# Editing a nanobody against a Rhizobium DUF7674 protein

The target, a DUF7674 domain-containing protein from Rhizobium (possibly one domain of it): MSKDKTNQSSFEFDRSNMFEPLLEADPSFCGMWESFKRTYESDDDELPNYIALAELARHLVQNLETGNTNRFSAVFDVVERWHLTGDPYVKETATIGLLEDLQNTRLHRNTRPEDFLSWLQPETRIWWVKVQEFWTTGKLIR

The starting nanobody: QVQLQESGGGLVQAGGSLRLSCAASGSLSEFKFVGWYRQAPGKQREFVAISFRVVEEYAGSVKGRFTISRDNAKNTVYLQMNSLEPEDTAVYYCNVEEGFTDYWGQGTQVTVSA

Folding the sequences together gives this model.
């Protein structure tokens, strides 16, 4: 499946490369990423990265729950870059694919979504607040 | 536990169309992902389509030919399959996912003859 050439030429990240810096930031996600690729890769594929971001959200919440947060600064640097320099697909998946699930209280046992706040950089915080409005009102994020 | 029941499979000639349905015993609106997967004999289960909010994503091999849709009032997910090819022959499974929980149907056979 080909990428939109306009999006590709204008942006640092698109759906094909957005996970490269994430895997460098948190190598412990590599196994889940490889399993995702095996499950969803086809001859003509553009990978459904929303599914991988749901896996990443679960991974990050579980790490928060166990205190394994040493990679979080690096991870949220990448998430900030997704929001700043990603194409429309990357920005959308970063927000409603990732941030929405980090706020899903059904993923949290002994933590709360607000426990992520200290790692969020400025652009991510803007979208974090918009996601909170979604959970409160049901309005779609624009 | 939510139960999923697929229907609408069958035998069809290449170039034909089928519409699969998946009835859920609970509310579909409570699941983030609603989707279709398929498994041909001797192959791993593969992704076909998902629906998430207003987003739809498709495997490259079916894009343009298949359409996922849902009717939350009826708790039913659909897969409209057009321009079917023999390579589409598989058992088709519906799936719903939320958080750490997912549910699968038992599948419906689709067979596309040359």

The site is mostly helical, with adjoining loops. It offers aromatic and nonpolar target residues, including Y40, P48, Y50, I51 and I96, alongside charged ones such as R15, R58, E100, D101 and R106. The nanobody meets it with all three CDR loops and part of its framework. Numbering runs sequentially along each chain, not by an antibody scheme. All structures and binding effects here come from computation, not experiment.

## V54D/V55I/G99D

How does V54D/V55I/G99D compare with the starting design?

The modelled interface improves, and this mutant becomes the running best. In CDR2, D54 forms a salt bridge with target R142 where valine had no lasting contact, and the longer I55 keeps target Y50 while reaching I96. In CDR3, D99 trades glycine's backbone hydrogen bond to target R58 for a salt bridge with R106. Binder K32 and E98 each lose a hydrogen bond. Charge pairing and extra nonpolar contact plausibly outweigh the losses, but no single edit can be credited.

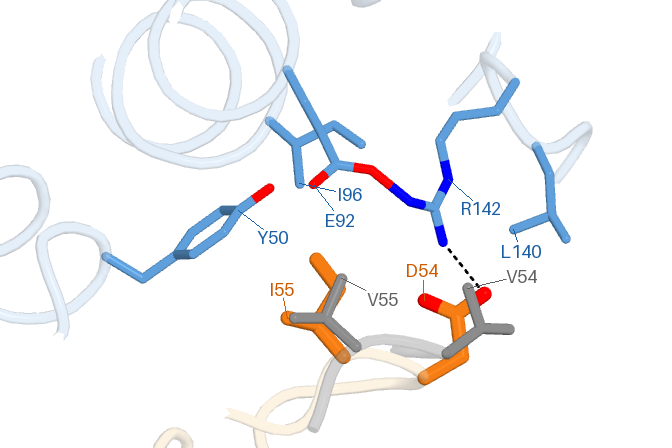
V55I and V54D near target Y50, I96 and R142, with old side chains gray, new ones orange and target residues blue. Throughout, dashed lines are the polar contacts of just the one model drawn; only those that persist from model to model count as bonds in the text.

## K32V/F33M/E98Q

What follows from K32V/F33M/E98Q?

The mutant scores far below the running best. Removing the charges at binder positions 32 and 98 removes their salt bridges to target D101 and R106. In CDR1, the F33 ring lay against target Y50, I51 and A54, whereas methionine retains only I51. Any of these losses could contribute.

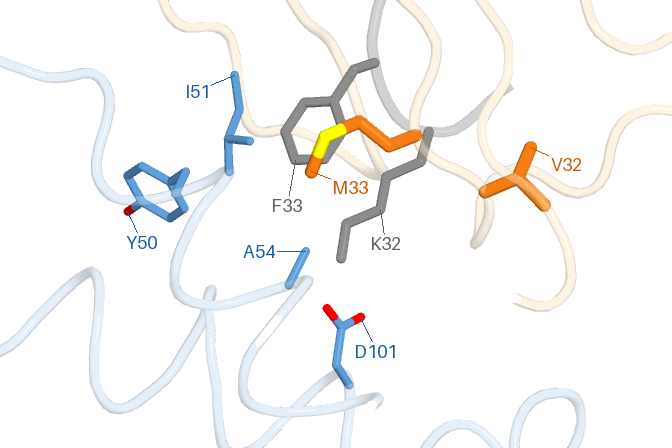
F33M and K32V beside target Y50, I51, A54 and D101.

## R53Y

What does R53Y do in CDR2?

Predicted binding is much weaker. Binder R53 pairs with target E100 and rests against F134. Tyrosine could offer a ring to F134 but has no positive charge for E100. The mutant cannot be placed reliably, so its own contacts are unknown.

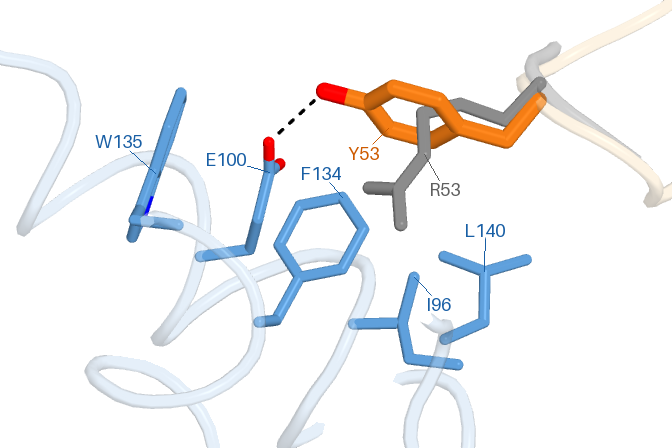
R53Y with target E100, F134, W135 and L140.

## I55F/E57S/F100E

How does I55F/E57S/F100E fare?

The modelled interface deteriorates sharply, and the binder's position becomes uncertain. In the running best, CDR2's E57 bridges to target R15, hydrogen-bonds to Y89 and lies along P48 and Y50. Serine is short and uncharged. The mutant also puts a ring where I55 meets target Y50 and I96, and removes the F100 ring from target R58, so the cause cannot be singled out.

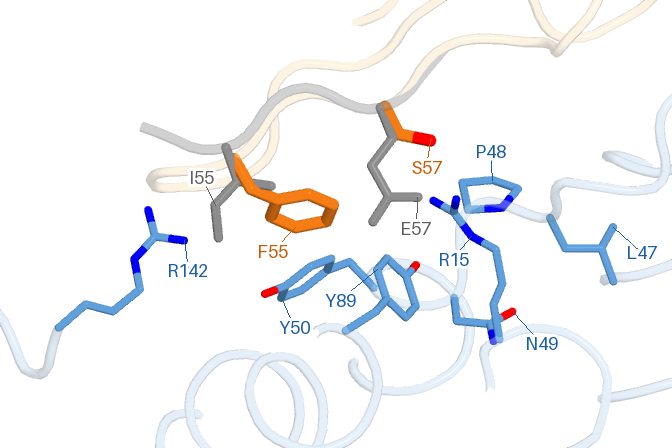
E57S and I55F, overlaid on the earlier design's pose, near target R15, P48, Y50 and Y89.

## K32L/F33Y/F52G

Where does K32L/F33Y/F52G stand?

It is far inferior by the score, with no dependable binding geometry. Leucine cannot replace binder K32's salt bridge to target D101. Tyrosine adds a hydroxyl where F33 meets a largely nonpolar patch, and glycine removes the CDR2 side chain that touched target Y50 and I96. Their separate effects are unknown.

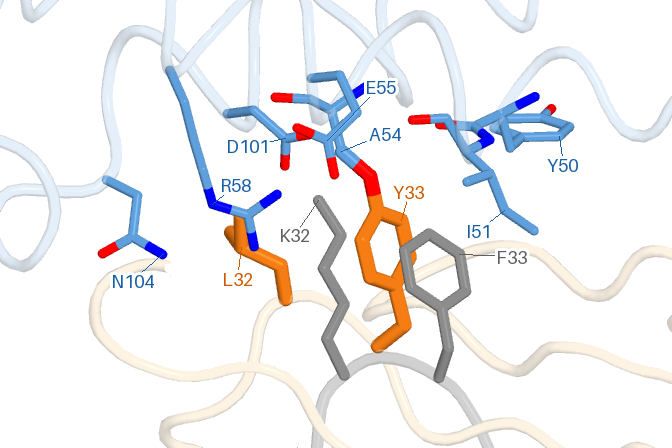
F33Y and K32L near target Y50, I51, A54 and D101.

## I50F/R53I/E57D

What happens with I50F/R53I/E57D?

The modelled interaction gets weaker, and the nanobody docks differently. Binder position 50 leaves target I51 for I126. I53 only grazes target E133, where arginine had held E100 and F134. D57 keeps glutamate's charge but finds no stable partner. Because the whole binder moves, these contacts say little about each residue's fit at the original site.

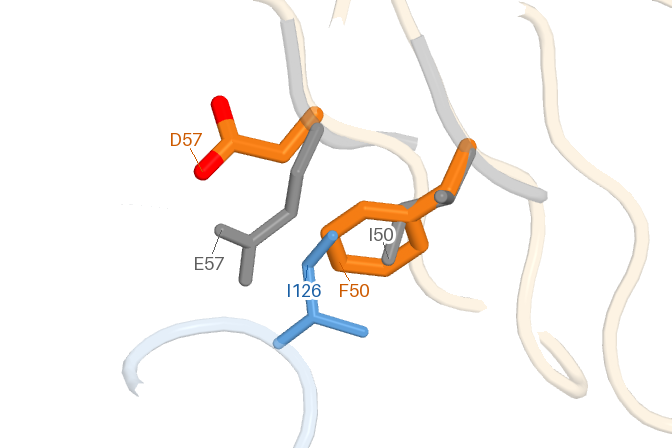
E57D and I50F with target I126, the old binder superimposed on the new pose.

## F52W/D54Y/I55V

What is the effect of F52W/D54Y/I55V?

The mutant scores about level with the running best and is not carried forward. Binder W52 keeps target I96 and exchanges Y50 for E100. Y54 swaps the R142 salt bridge for nonpolar contact with target L140, while the shorter V55 holds Y50 but lets go of I96. Elsewhere, binder G60 gains a backbone hydrogen bond to target D44, and D99 loses its salt bridge. Gains and losses may roughly cancel.

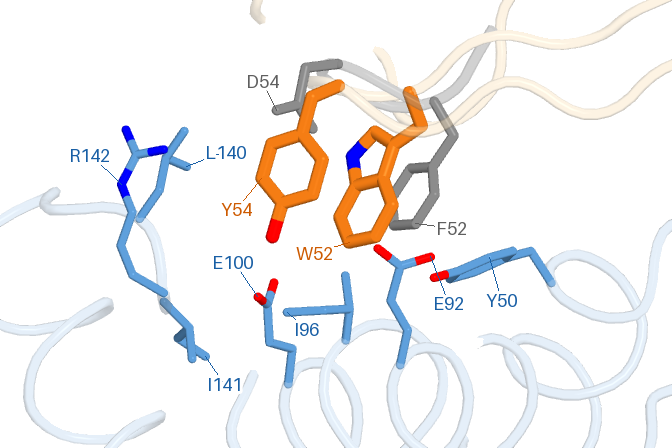
F52W and D54Y among target Y50, I96, E100, L140 and R142.

## I55L

How does the model respond to I55L?

The mutant falls far below the running best in score and has no trustworthy placement. Leucine is as large and nonpolar as isoleucine but branches one carbon farther from the backbone. Shape may therefore matter where binder position 55 meets target Y50 and I96, though there are no mutant contacts to confirm it.

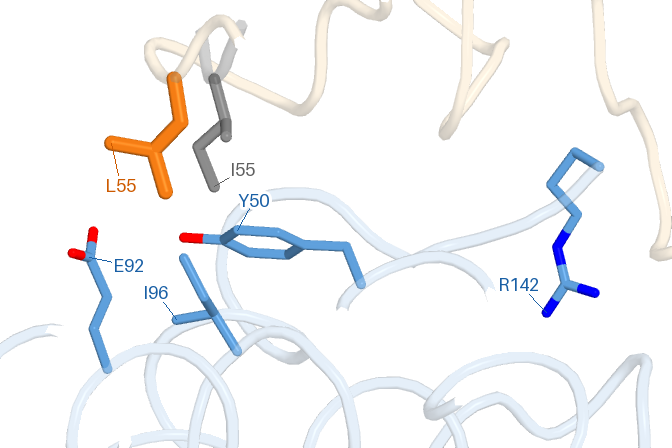
I55L near target Y50, E92 and I96.

## E57W

What does E57W change?

Predicted binding is weaker. The binder's tryptophan still lies against target P48 and Y50, but the salt bridge to R15 and the hydrogen bond to Y89 disappear. The framework residues Y37 and F47 also lose some packing. A large ring seems a poor substitute for those polar links.

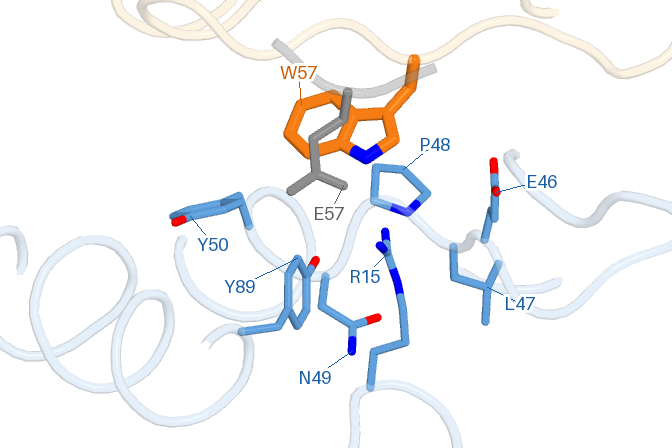
E57W with target R15, P48, Y50 and Y89.

## E57Y

And what about E57Y?

The modelled interface deteriorates greatly. Tyrosine preserves contact with target P48 and Y50 and even hydrogen-bonds to Y89, yet it cannot form a salt bridge with R15. Binder K63 also loses its bridge to target E46. Both aromatic replacements point to the value of glutamate's charge, although the contacts do not clearly explain why tyrosine fares worse.

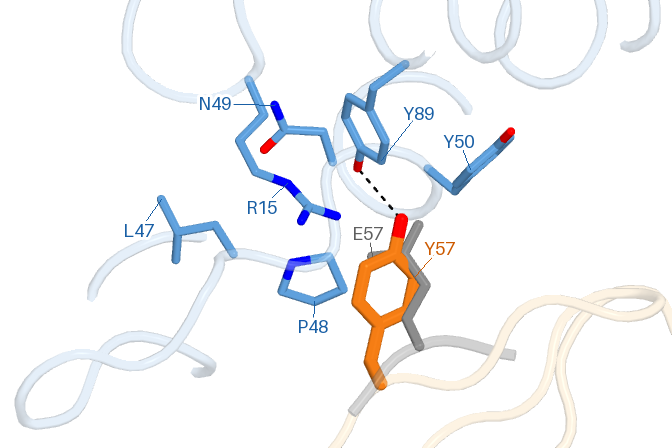
E57Y with target R15, P48, Y50 and Y89.

## F52V

What comes of F52V?

The modelled interaction gets much stronger, and this mutant is the new running best. Valine keeps target Y50 and gives up I96. Binder K32 now hydrogen-bonds to the I96 backbone and forms a salt bridge with target E100 as well as D101. Framework K63 also no longer sits close to the like-charged target R15. The smaller side chain may let the lysine settle in, though tryptophan's tolerance in an earlier combination shows that size is not a simple rule here.

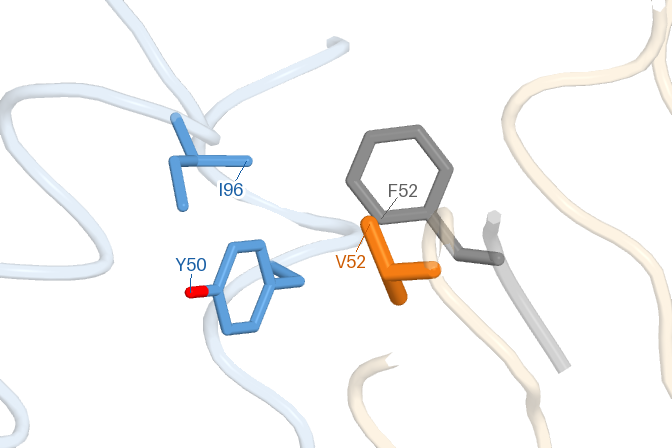
F52V beside target Y50 and I96.

## I50F

How does I50F perform by itself?

It is far inferior to the running best by the score, and its position on the target is unresolved. Binder I50, in CDR2, touches target I51. A rigid ring may be too bulky there, which would also fit the altered docking of the earlier mutant containing I50F.

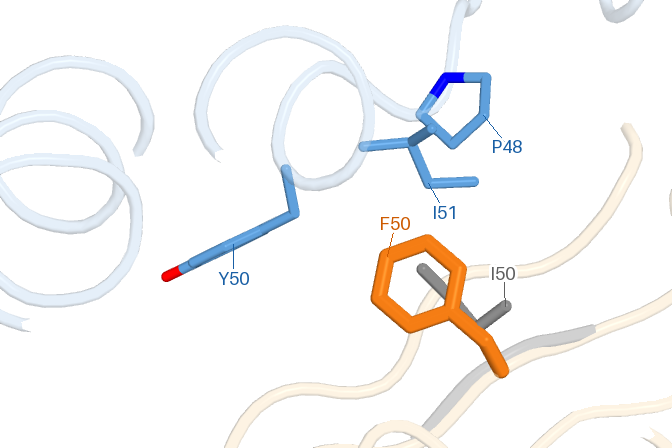
I50F, overlaid on the earlier design's pose, near target P48, Y50 and I51.

## R53M/I55F/E57V

What results from R53M/I55F/E57V?

Predicted binding is far weaker, and no reliable complex emerges. Methionine and valine cannot make the salt bridges to target E100 and R15. Phenylalanine changes the shape at binder position 55, where isoleucine now fits against target Y50, E92 and I96. The outcome agrees with earlier results at these positions without isolating any one.

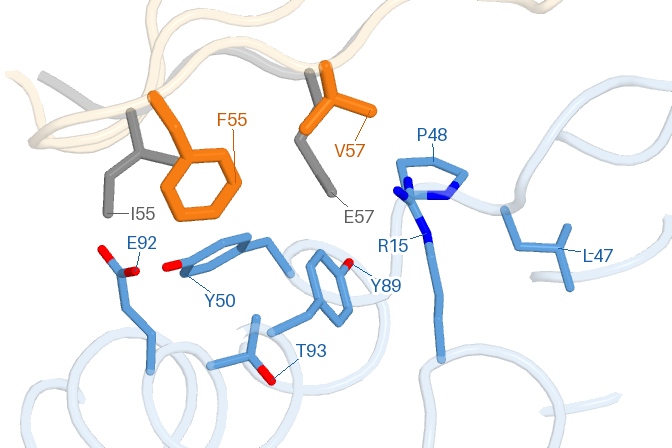
E57V and I55F near target R15, Y50, Y89 and E92.

## D99E

What does D99E do in CDR3?

The modelled interface is essentially unchanged in score, so the running best keeps D99. Aspartate forms a salt bridge with target R106, while the longer glutamate merely brushes it. Binder G60 also loses its hydrogen bond to target D44. Neither link seems decisive.

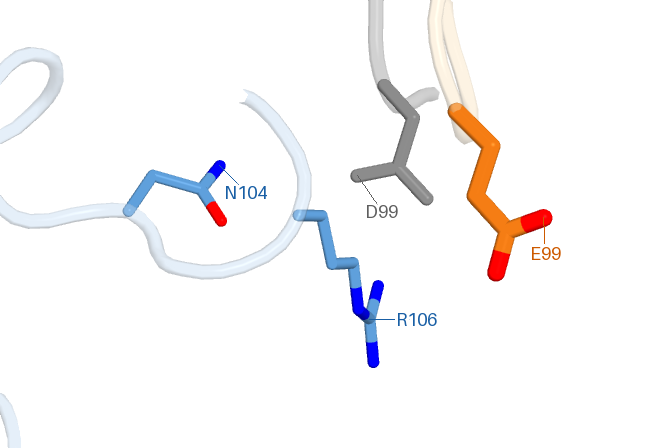
D99E near target N104 and R106.

## F33W/I55V/F100L

How does F33W/I55V/F100L compare?

It scores far below the running best. Binder W33 keeps target I51 and A54 but loses Y50, and V55 loses I96. L100 meets target R58 and L107 just as phenylalanine did. Framework Y37 loses its hydrogen bond to target Y40, and K63 is again near R15. These modest shifts do not fully account for so large a drop.

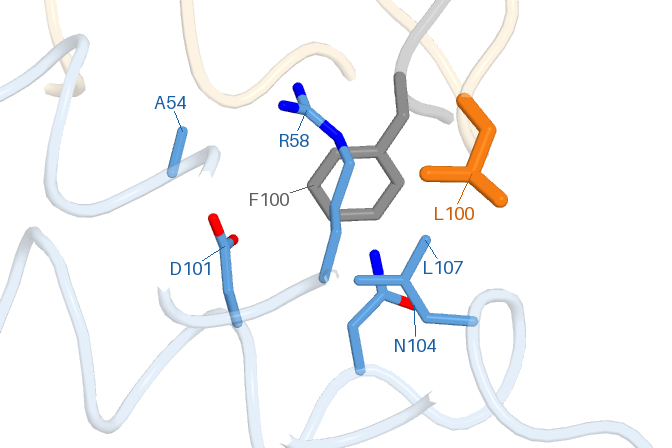
F100L with target A54, R58 and L107.

## R53Y alongside V52

What does R53Y do now that the binder has V52?

The modelled interaction gets weaker, though less severely than with the earlier R53Y. Tyrosine keeps contact with target F134 and L140 and hydrogen-bonds to E100. Binder D54 loses L140, and K63 approaches target R15. A neutral hydrogen bond apparently does not make up for arginine's salt bridge.

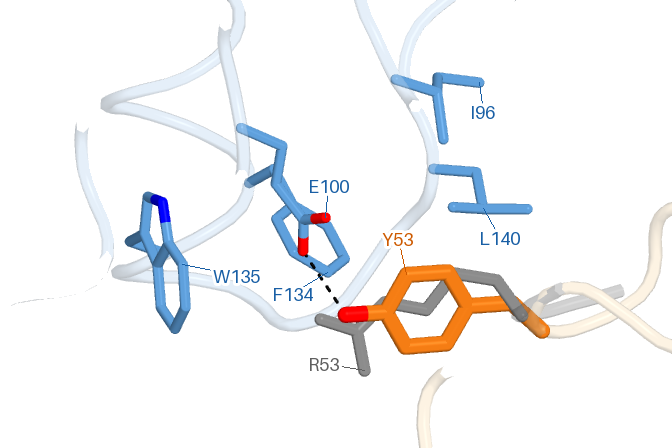
R53Y among target I96, E100, F134 and L140.

## The final design

The best design overall carries F52V/V54D/V55I/G99D. It scores far above the start, and its interface is predicted with confidence.

Its sequence: QVQLQESGGGLVQAGGSLRLSCAASGSLSEFKFVGWYRQAPGKQREFVAISVRDIEEYAGSVKGRFTISRDNAKNTVYLQMNSLEPEDTAVYYCNVEEDFTDYWGQGTQVTVSA

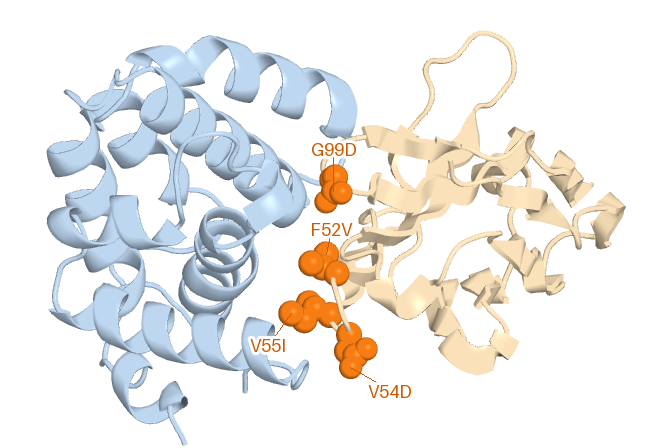
The final complex, with the target pale blue, the binder pale orange and side chains that differ from the start as orange spheres.

## What the predictions favor

The predictions favor nonpolar packing around target Y50, I51 and I96, supplied by binder F33, I50, V52 and I55. Fit appears to matter more than bulk. Valine is much preferred to phenylalanine at 52, while phenylalanine at 50 and leucine at 55 are changes to avoid. Framework Y37 and F47 extend this surface over target Y40 and P48.

Around that patch, the predictions favor complementary charges: binder R53 for target E100, E57 for target R15 and Y89, and K32 for target E100 and D101. Single edits support keeping R53 and E57 rather than aromatic replacements. The case for K32, like that for F33, rests on contacts and combined edits.

Binder positions 54 and 99 look more permissive, and D54 ends up against target L140 without its earlier salt bridge. In CDR3, E97 and F100 both meet target R58, but neither is tested alone. The safest course by these predictions is to preserve the charged partners of target E100 and R15 and avoid crowding the contacts with target Y50 and I51.